Design review: a nanobody against a NIPSNAP family protein

The target is a NIPSNAP family protein from the Terrabacteria group, and the sequence shown may be only one domain of it.

Target sequence: MLYELRVYEILPGRMPAMLARLERASEVFRQHGFDIAGVWTEVVDGNPRLIYINVYESLEAQQRQWEAFAQDPAWAAIEADSEEDGPIVAGVTSTFMDPAYFSPLK

Starting nanobody, numbered sequentially along the chain as shown: QVQLQESGGGLVQPGGSLRLSCAASGFISGVVKYRWYRQAPGEEREFVAFIRVKTGSTNYADSVKGRFTISRDNGKNTLYLQMNSLKPEDTAVYFCVAIDFQEGFSWGQGTQVTVSS

Folding the sequences together gives this model.
Amino acid sequence: MLYELRVYEILPGRMPAMLARLERASEVFRQHGFDIAGVWTEVVDGNPRLIYINVYESLEAQQRQWEAFAQDPAWAAIEADSEEDGPIVAGVTSTFMDPAYFSPLK
Amino acid sequence: QVQLQESGGGLVQPGGSLRLSCAASGFISGVVKYRWYRQAPGEEREFVAFIRVKTGSTNYADSVKGRFTISRDNGKNTLYLQMNSLKPEDTAVYFCVAIDFQEGFSWGQGTQVTVSS
């Protein structure tokens, strides 16, 4: 399986909105075949970050799933609602990872 | 990948106007949203405005509502920020940002705006 580490830099005071947005979006992600291994928060140098790991069959599947998800009206509505008071995310980094042979997630 | 080039910054008196431009090139078909940010010396980067590509809907920081207007030229892939009634607190480096369908961020290098009292 292919793993994608996504690290979201969150704007000051916007983590509650981010968590609410992702909770609402979880069913839409599931409907588009996203397999989320976990969701975490942290604070680095006073800056809130949200981290989650996605699991895919291939890089090609990752492209198709994101394209379909991005066009889903259900996601568009959730995203627009969450940003009524301004943006939430300041930046995102994505890293693709292969599991080590001994990893409990393969 | 998306490349962004800002222009139109400069020195302006309080109460004046300035129009910033941001030319987008590269893989622009995947862009879903554009933003303007600004950063004053010694301060954190501050959201100014965004525009959604598909709907044209906009959002503004409270500090600039009614004074600034974000817009796009549909045919030229150029983002604009019209800044009216400028104040000394608007002095900053202004950045344009493109956000793609996977939420990837691409930043311009910035253009300096100085409002001198």
């Amino acid at each position: 399986m292919l793993y994608e580490l996504r690290v979201y830099e969150i704007l000051p005071g916007r983590m509650p909105a981010m968590l609410a947005r992702l909770e609402r979006a979880s069913e839409v992600f599931r409907q588009h075949g996203f397999d989320i291994a976990g969701v975490w928060t942290e604070v680095v140098d006073g800056n809130p970050r949200l981290i989650y790991i996605n699991v895919y069959e291939s890089l090609e599947a990752q492209q198709r799933q994101w394209e379909a998800f991005a066009q889903d009206p259900a996601w568009a509505a959730i995203e627009a609602d969450s940003e009524e008071d301004g943006p939430i995310v300041a930046g995102v980094t994505s890293t693709f990872m292969d599991p080590a042979y001994f990893s409990p997630l393969k | 990948q998306v490349q962004l080039q800002e222009s139109g910054g400069g020195l302006v008196q309080p109460g004046g106007s300035l129009r910033l431009s941001c030319a987008a090139s590269g893989f622009i078909s995947g862009v879903v949203k554009y933003r303007w940010y600004r950063q004053a010396p010694g301060e954190e980067r501050e959201f100014v405005a965004f525009i959604r590509v598909k709907t044209g809907s906009t959002n503004y920081a409270d500090s600039v509502k009614g004074r600034f207007t974000i817009s796009r030229d549909n045919g030229k892939n150029t983002l604009y920020l019209q800044m009216n009634s400028l104040k000394p607190e608007d002095t900053a480096v202004y950045f344009c940002v493109a956000i793609d369908f996977q939420e990837g961020f691409s930043w311009g290098q910035g253009t300096q705006v100085t409002v001198s009292s």

Every structure and outcome below was computed, not measured, and any of the predicted effects on binding could be mistaken.

The first variant carried two changes to the starting design, R35Y in CDR1 and E103I in CDR3, and together they were strongly disfavored by the calculation. The starting design remained the running best. In it, the binder's R35 formed a salt bridge with E83, on a helix of the target, and its side chain hydrogen-bonded to the backbone of V89 in a nearby loop. The binder's E103 paired with the target's R6 and also hydrogen-bonded to and packed against Y8, both on a strand. With Y35 and I103 in place, the model gave no binding pose that could be trusted. Both changes removed a charge that had an opposite charge facing it, which probably hurt, but the pair cannot show which loss mattered more.

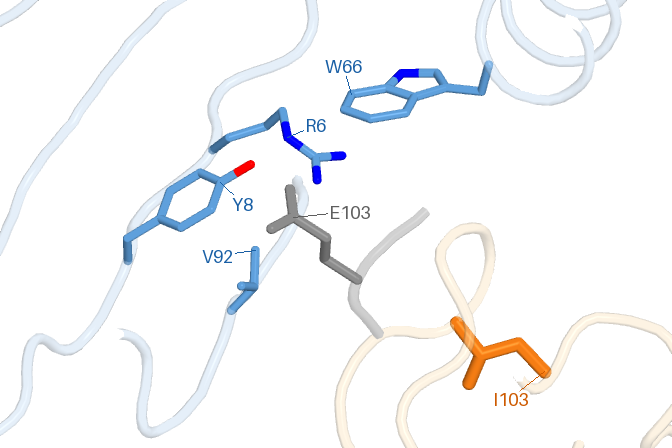
Close-up of E103I, with the new side chain laid onto the starting pose (old side chain gray, new one orange) beside the target's R6, Y8, W66 and V92 in blue. The close-ups each come from a single predicted structure, whose polar contacts are dashed; the text follows the consensus of the predictions, so the two can differ.

Next came a single change in CDR3, F105A, which was also strongly disfavored by the calculation, so the starting design stayed in place. The binder's F105 had packed against V89, A90 and G91, where a loop of the target runs into a strand. No dependable pose was predicted with A105. Alanine keeps only a small stub of the phenylalanine side chain, so the likeliest reason is the loss of most of that nonpolar contact.

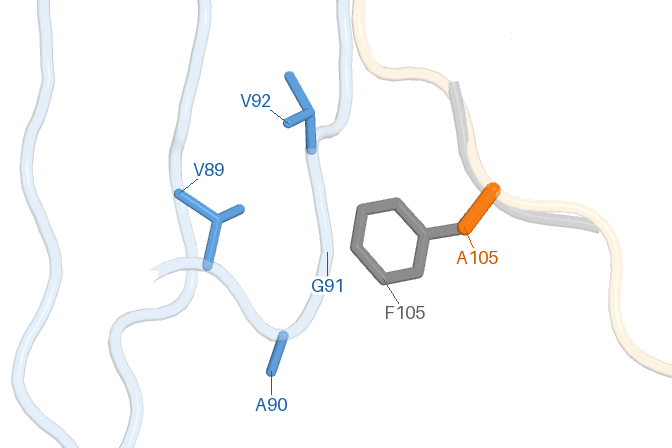
Close-up of F105A beside the target's V89, A90, G91 and V92.

Two CDR3 changes were then made at once, F101M and F105L. The calculation disfavored this variant, though less heavily than the two before it, and the running best did not change. The binder's F101 had packed on W66, E67 and A70 along a helix of the target; M101 kept E67 and A70 but lost W66. At position 105, leucine held on to G91 alone, where phenylalanine had also covered V89 and A90. Both replacements are nonpolar but not aromatic, and the lost packing is a plausible cause. The variant does not say how to divide the cost between the two positions.

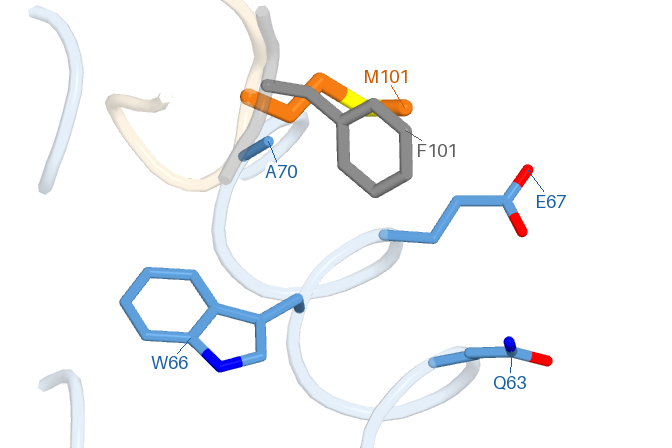
Close-up of F101M beside the target's Q63, W66, E67 and A70.

The following variant paired V32K in CDR1 with E103D in CDR3. It was favored by the calculation and became the running best, carrying both changes forward. V32 had made no steady contact with the target, whereas K32 packed on the target's helix residue E79 and formed a salt bridge with it. D103 kept the hydrogen bond to Y8 and the packing on it, and added packing on V92, but it gave up the salt bridge with R6 and sat close to E79, which has the same charge. The binder's F50, in CDR2, also gained packing on G86 in a target loop. A new pairing of opposite charges at position 32 is the simplest explanation for the gain, yet the two changes arrived together and neither can be given the credit.

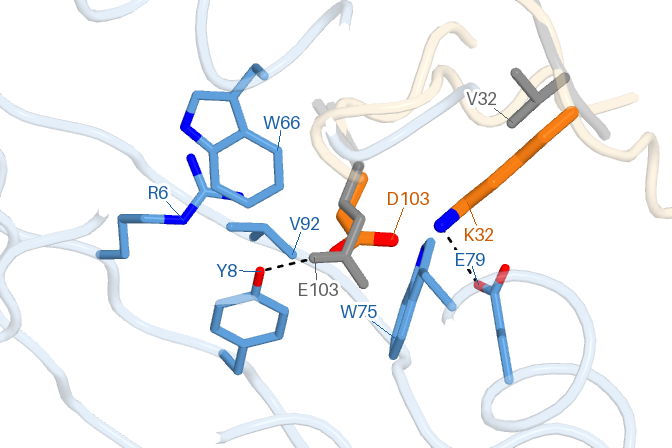
Close-up of V32K and E103D beside the target's R6, Y8, W66, W75, E79 and V92.

On that background, K33Q in CDR1 was favored by the calculation, and Q33 joined the running best. K33 had formed salt bridges with both E79 and E83 on the target's helix; Q33 made only a hydrogen bond to E83. That looks like a loss, but elsewhere the binder's R35 gained a salt bridge with E83 and F50 gained packing on the same residue. One possible reading is that removing a positive charge from a crowded group that includes K32, R35 and R52 eased the repulsion among them.

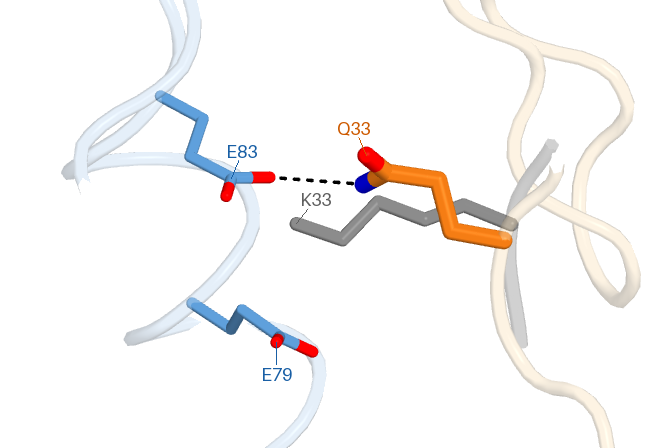
Close-up of K33Q beside the target's E79 and E83.

The new lysine at position 32 was then replaced by histidine. K32H was strongly disfavored by the calculation, and K32 was retained. The lysine had packed on the target's E79 and paired with its charge; H32 made only fleeting contact there. Histidine is shorter than lysine and often uncharged, so it is a poorer partner for a glutamate, which fits the result.

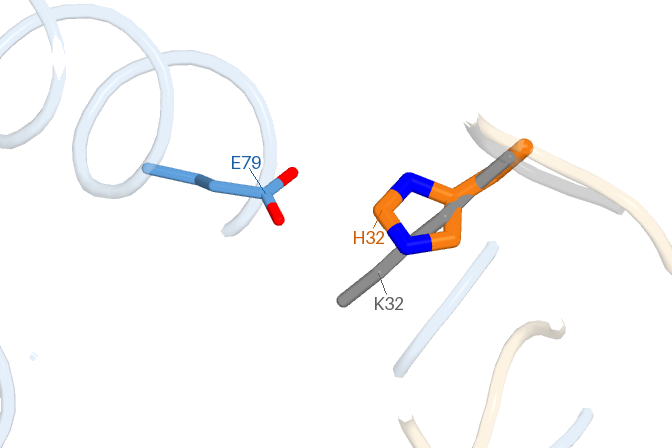
Close-up of K32H beside the target's E79.

Attention moved to CDR2 with F50R, a change that was strongly disfavored by the calculation and left the running best as it was. By this stage the binder's F50 packed on E83 at the end of a target helix and on G86 and P87 in the loop that follows. No reliable pose emerged with R50. Despite the nearby glutamate, a charged side chain was probably a poor substitute for an aromatic one in a spot that includes a proline.

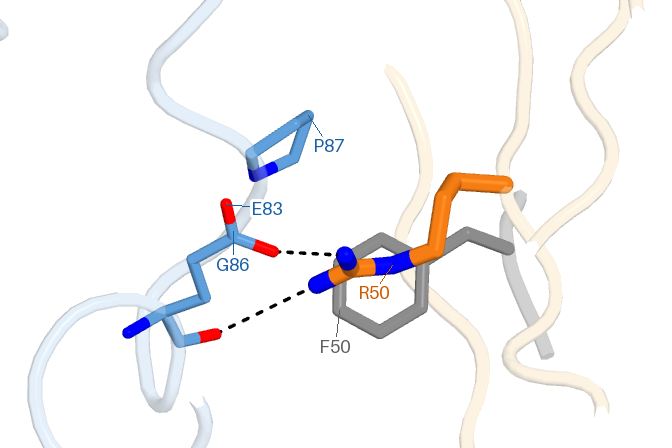
Close-up of F50R beside the target's E83, G86 and P87.

A milder replacement at the same position, F50L, was strongly disfavored by the calculation too, and F50 stayed. L50 still packed on the target's P87 but lost E83 and G86. The disturbance spread: Q33 lost its hydrogen bond to E83, R35 lost its salt bridge with E83, and R52 no longer packed on A80, while N59 gained packing on G86. Leucine is nonpolar but smaller than phenylalanine, so it may fill this part of the interface too poorly to hold the neighboring contacts in place.

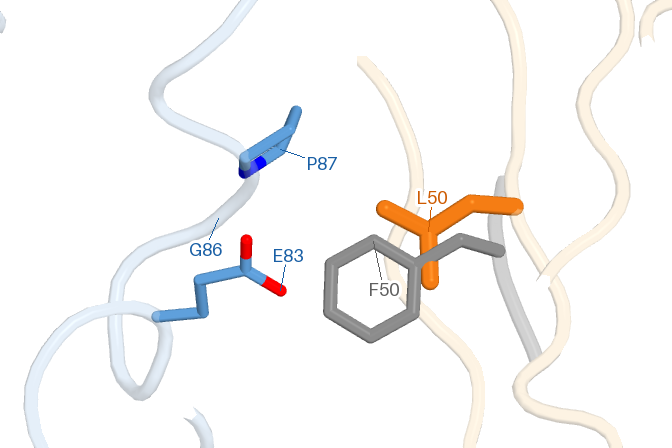
Close-up of F50L beside the target's E83, G86 and P87.

Back in CDR3, F105P was strongly disfavored by the calculation, and the running best was unchanged. The binder's F105 still packed on V89, A90 and G91 of the target, and the model could not place P105 with any certainty. Proline is small, not aromatic, and restricts the backbone, so either the lost packing or a disturbed loop could be responsible.

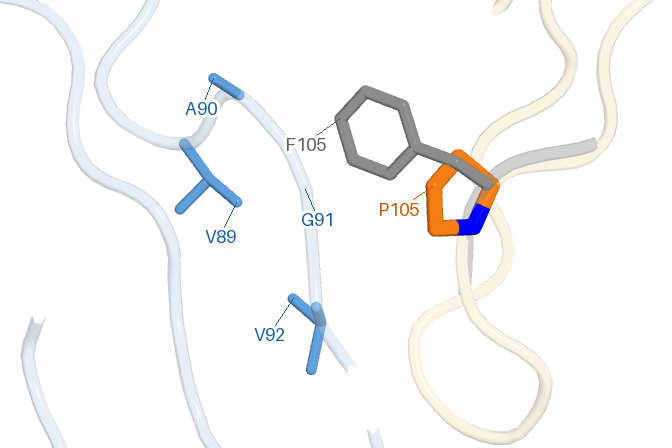
Close-up of F105P, with the new side chain laid onto the running best's pose, beside the target's V89, A90, G91 and V92.

F50Y kept an aromatic ring in CDR2, yet it was strongly disfavored by the calculation, and F50 was kept once more. Y50 packed on the target's P87 and hydrogen-bonded to the backbone of E83, but the packing on E83 and G86 was gone. The binder's R52 gained a salt bridge with E79. Tyrosine differs from phenylalanine by one polar hydroxyl group, which may have suited this place badly, but the contacts do not account for so large a drop.

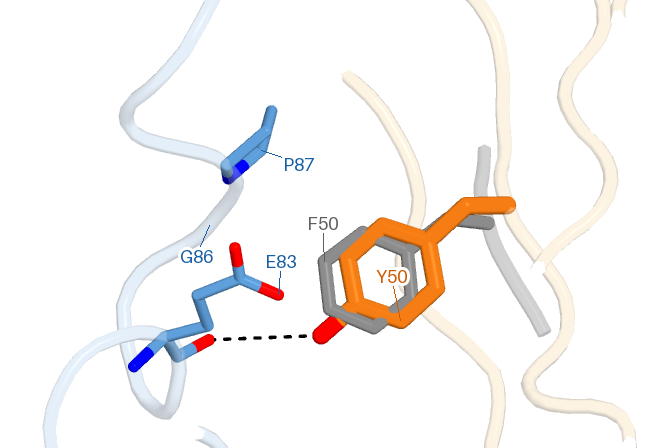
Close-up of F50Y beside the target's E83, G86 and P87.

With K54R, also in CDR2, the calculation saw essentially no difference, and the running best kept its lysine. K54 had only grazed A70 and Q71 on the target's helix, and R54 only grazed A76. Swapping one positive side chain for another at a position with so little contact would be expected to matter little.

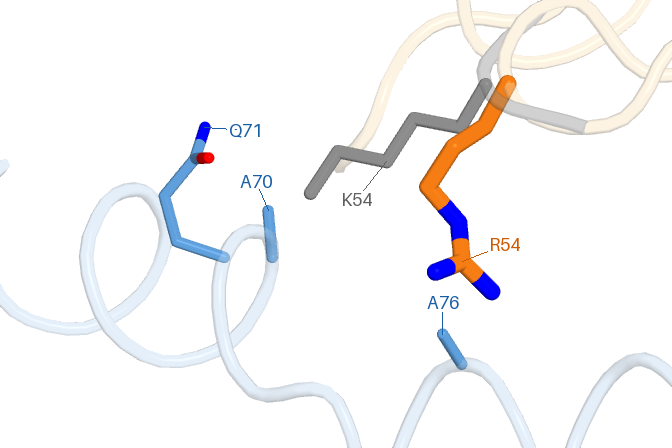
Close-up of K54R beside the target's A70, Q71 and A76.

F101K, in CDR3, came out level with the running best, neither favored nor disfavored by the calculation, and was not carried forward. In the running best, F101 packed on the target's A70. K101 kept that contact and added a salt bridge with E67. The new charge pairing may have offset the loss of a large nonpolar ring, leaving little net change.

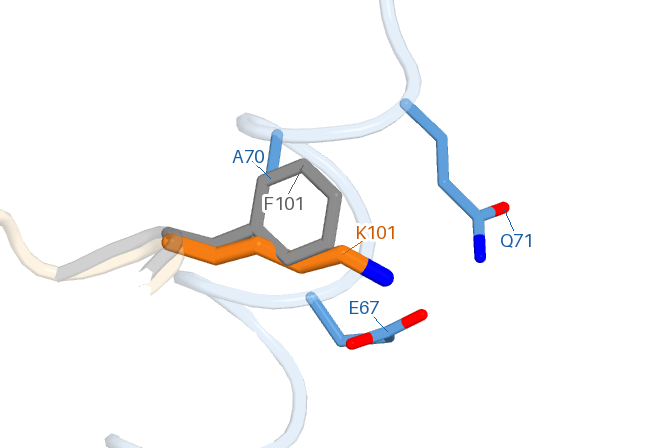
Close-up of F101K beside the target's E67, A70 and Q71.

Glutamine was placed at two positions together, F50Q in CDR2 and F105Q in CDR3, and the pair was strongly disfavored by the calculation. The running best held. F50 had covered E83, G86 and P87 of the target, and F105 had covered V89, A90 and G91; neither glutamine could be placed with confidence. Polar side chains are likely poor replacements for two rings that pack on the target, though this variant does not separate the two positions.

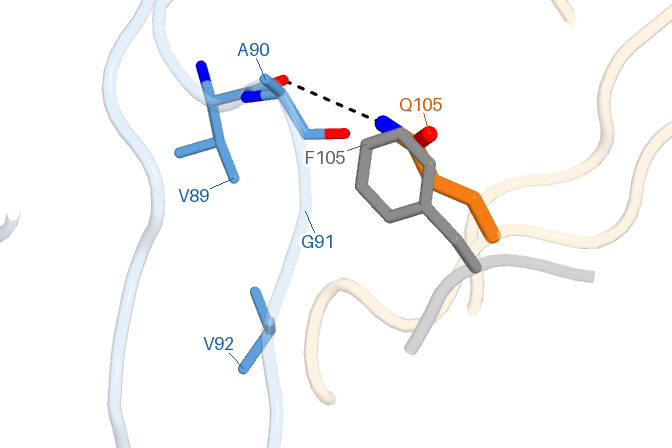
Close-up of F105Q beside the target's V89, A90, G91 and V92.

R52V, in CDR2, was disfavored by the calculation, by a plain rather than a large margin, and R52 remained. The arginine had packed on A80 and formed a salt bridge with E83, both on a helix of the target. V52 made no lasting contact. Valine is short and uncharged, so it cannot replace the ionic contact.

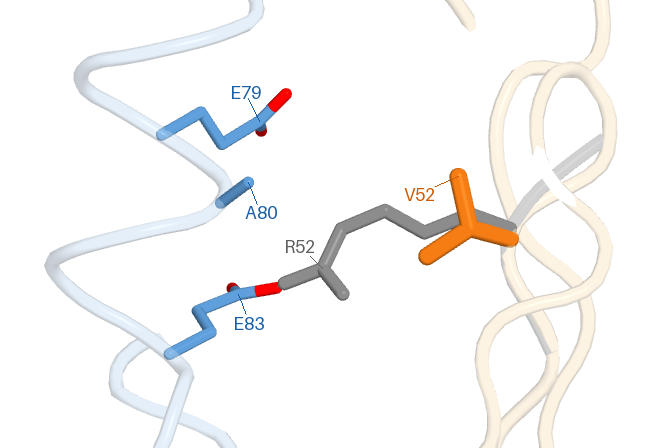
Close-up of R52V beside the target's E79, A80 and E83.

For Q102M in CDR3, the calculation found no real difference, and Q102 was retained. Both residues hydrogen-bonded through their own backbone to the target's R6 and packed on W66. M102 lost the side-chain hydrogen bond to Q62, while R52 gained a salt bridge with E79 and F101 gained packing on W66 and E67. Those gains may have balanced the loss, and the backbone bond does not depend on which of these side chains is present.

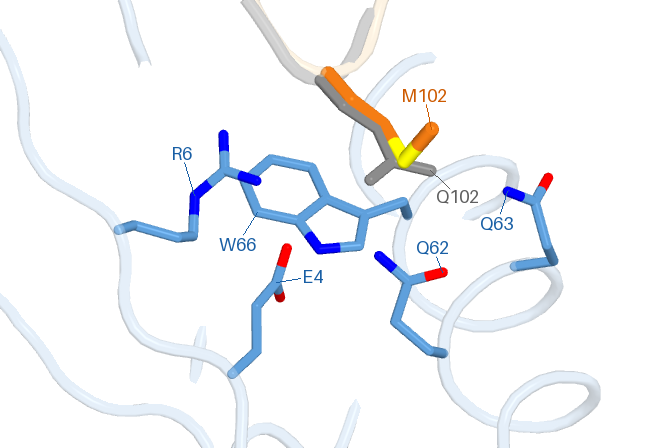
Close-up of Q102M beside the target's E4, R6, Q62, Q63 and W66.

G104F filled a glycine position in CDR3. It was favored by the calculation and became part of the running best. G104 had made no steady contact; F104 packed on V92 and S94, on a strand of the target, and F101 regained packing on W66 and E67. Glycine has no side chain to offer, so the added nonpolar surface is a reasonable explanation.

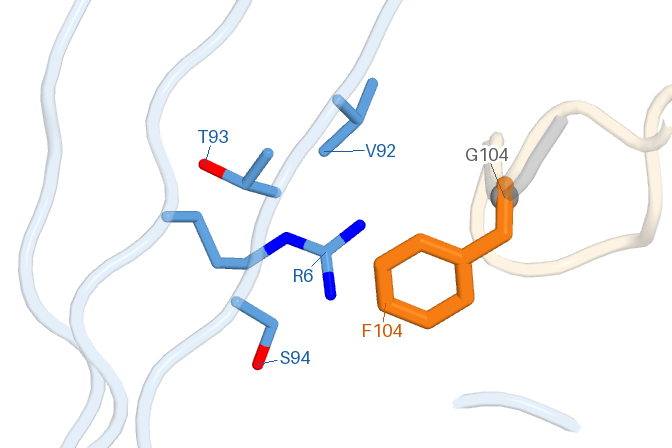
Close-up of G104F beside the target's R6, V92, T93 and S94.

Two neighboring CDR3 residues were then changed together, D103E and F104L, and the result was strongly disfavored by the calculation. D103 and F104 were kept. E103 still hydrogen-bonded to and packed on the target's Y8 and still sat near the like-charged E79, but it lost V92. L104 held V92 and lost S94, while F105 gained V92. Leucine's smaller, non-aromatic side chain may have contributed, but the modest shift in contacts does not explain the size of the drop, and the two changes cannot be separated.

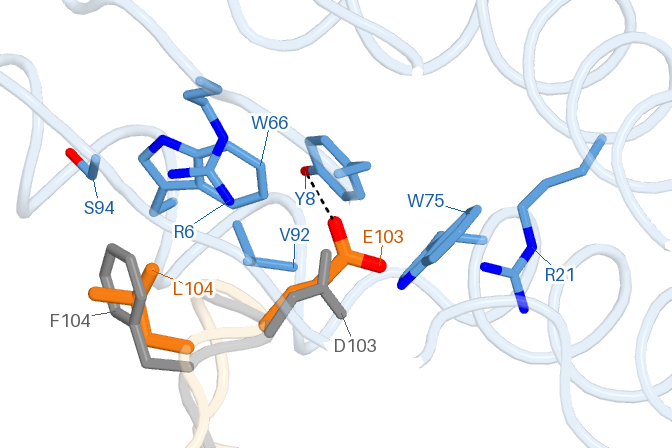
Close-up of D103E and F104L beside the target's R6, Y8, R21, W66, W75, V92 and S94.

The overall best was therefore the design carrying V32K, K33Q, E103D and G104F, strongly favored over the starting design by the calculation and with a confidently predicted interface.

Final sequence: QVQLQESGGGLVQPGGSLRLSCAASGFISGVKQYRWYRQAPGEEREFVAFIRVKTGSTNYADSVKGRFTISRDNGKNTLYLQMNSLKPEDTAVYFCVAIDFQDFFSWGQGTQVTVSS

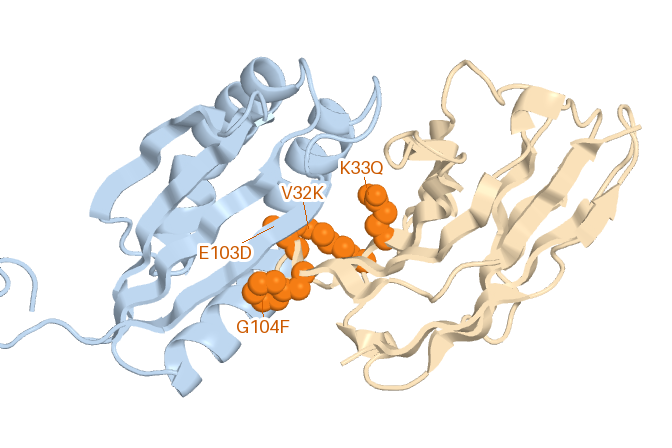
The whole final complex, with the target in pale blue, the nanobody in pale orange, and the side chains that differ from the start shown as orange spheres.

Taken together, the predictions favor a binder that meets two kinds of surface on this target. The first is the acidic helix around E79 and E83, which calls for positive charge, though not at every position. Lysine was preferred to histidine at 32 and arginine to valine at 52, while uncharged glutamine was preferred to lysine at 33. R35 pairs with E83 and is best kept, although it was replaced only alongside another change.

The second surface is less polar and runs from G86 and P87 through V89, A90 and G91 to V92. Here the predictions favor phenylalanine at 50 and 105. At 50, arginine, leucine and even tyrosine each failed alone; at 105, alanine and proline did, and leucine and glutamine fared badly in paired variants. Phenylalanine at 104 was preferred to glycine, while the case against leucine there is less certain because D103E came with it.

Some positions are more tolerant. Lysine matched phenylalanine at 101, beside E67 and A70, methionine matched glutamine at 102, and arginine matched lysine at 54. At 103, an acidic residue that reaches Y8 looks sensible, and aspartate sits in the best design, but its advantage over glutamate was never isolated. What the predictions advise against is trimming or adding polarity to the rings at 50 and 105, and giving up the positive charges at 32 and 52.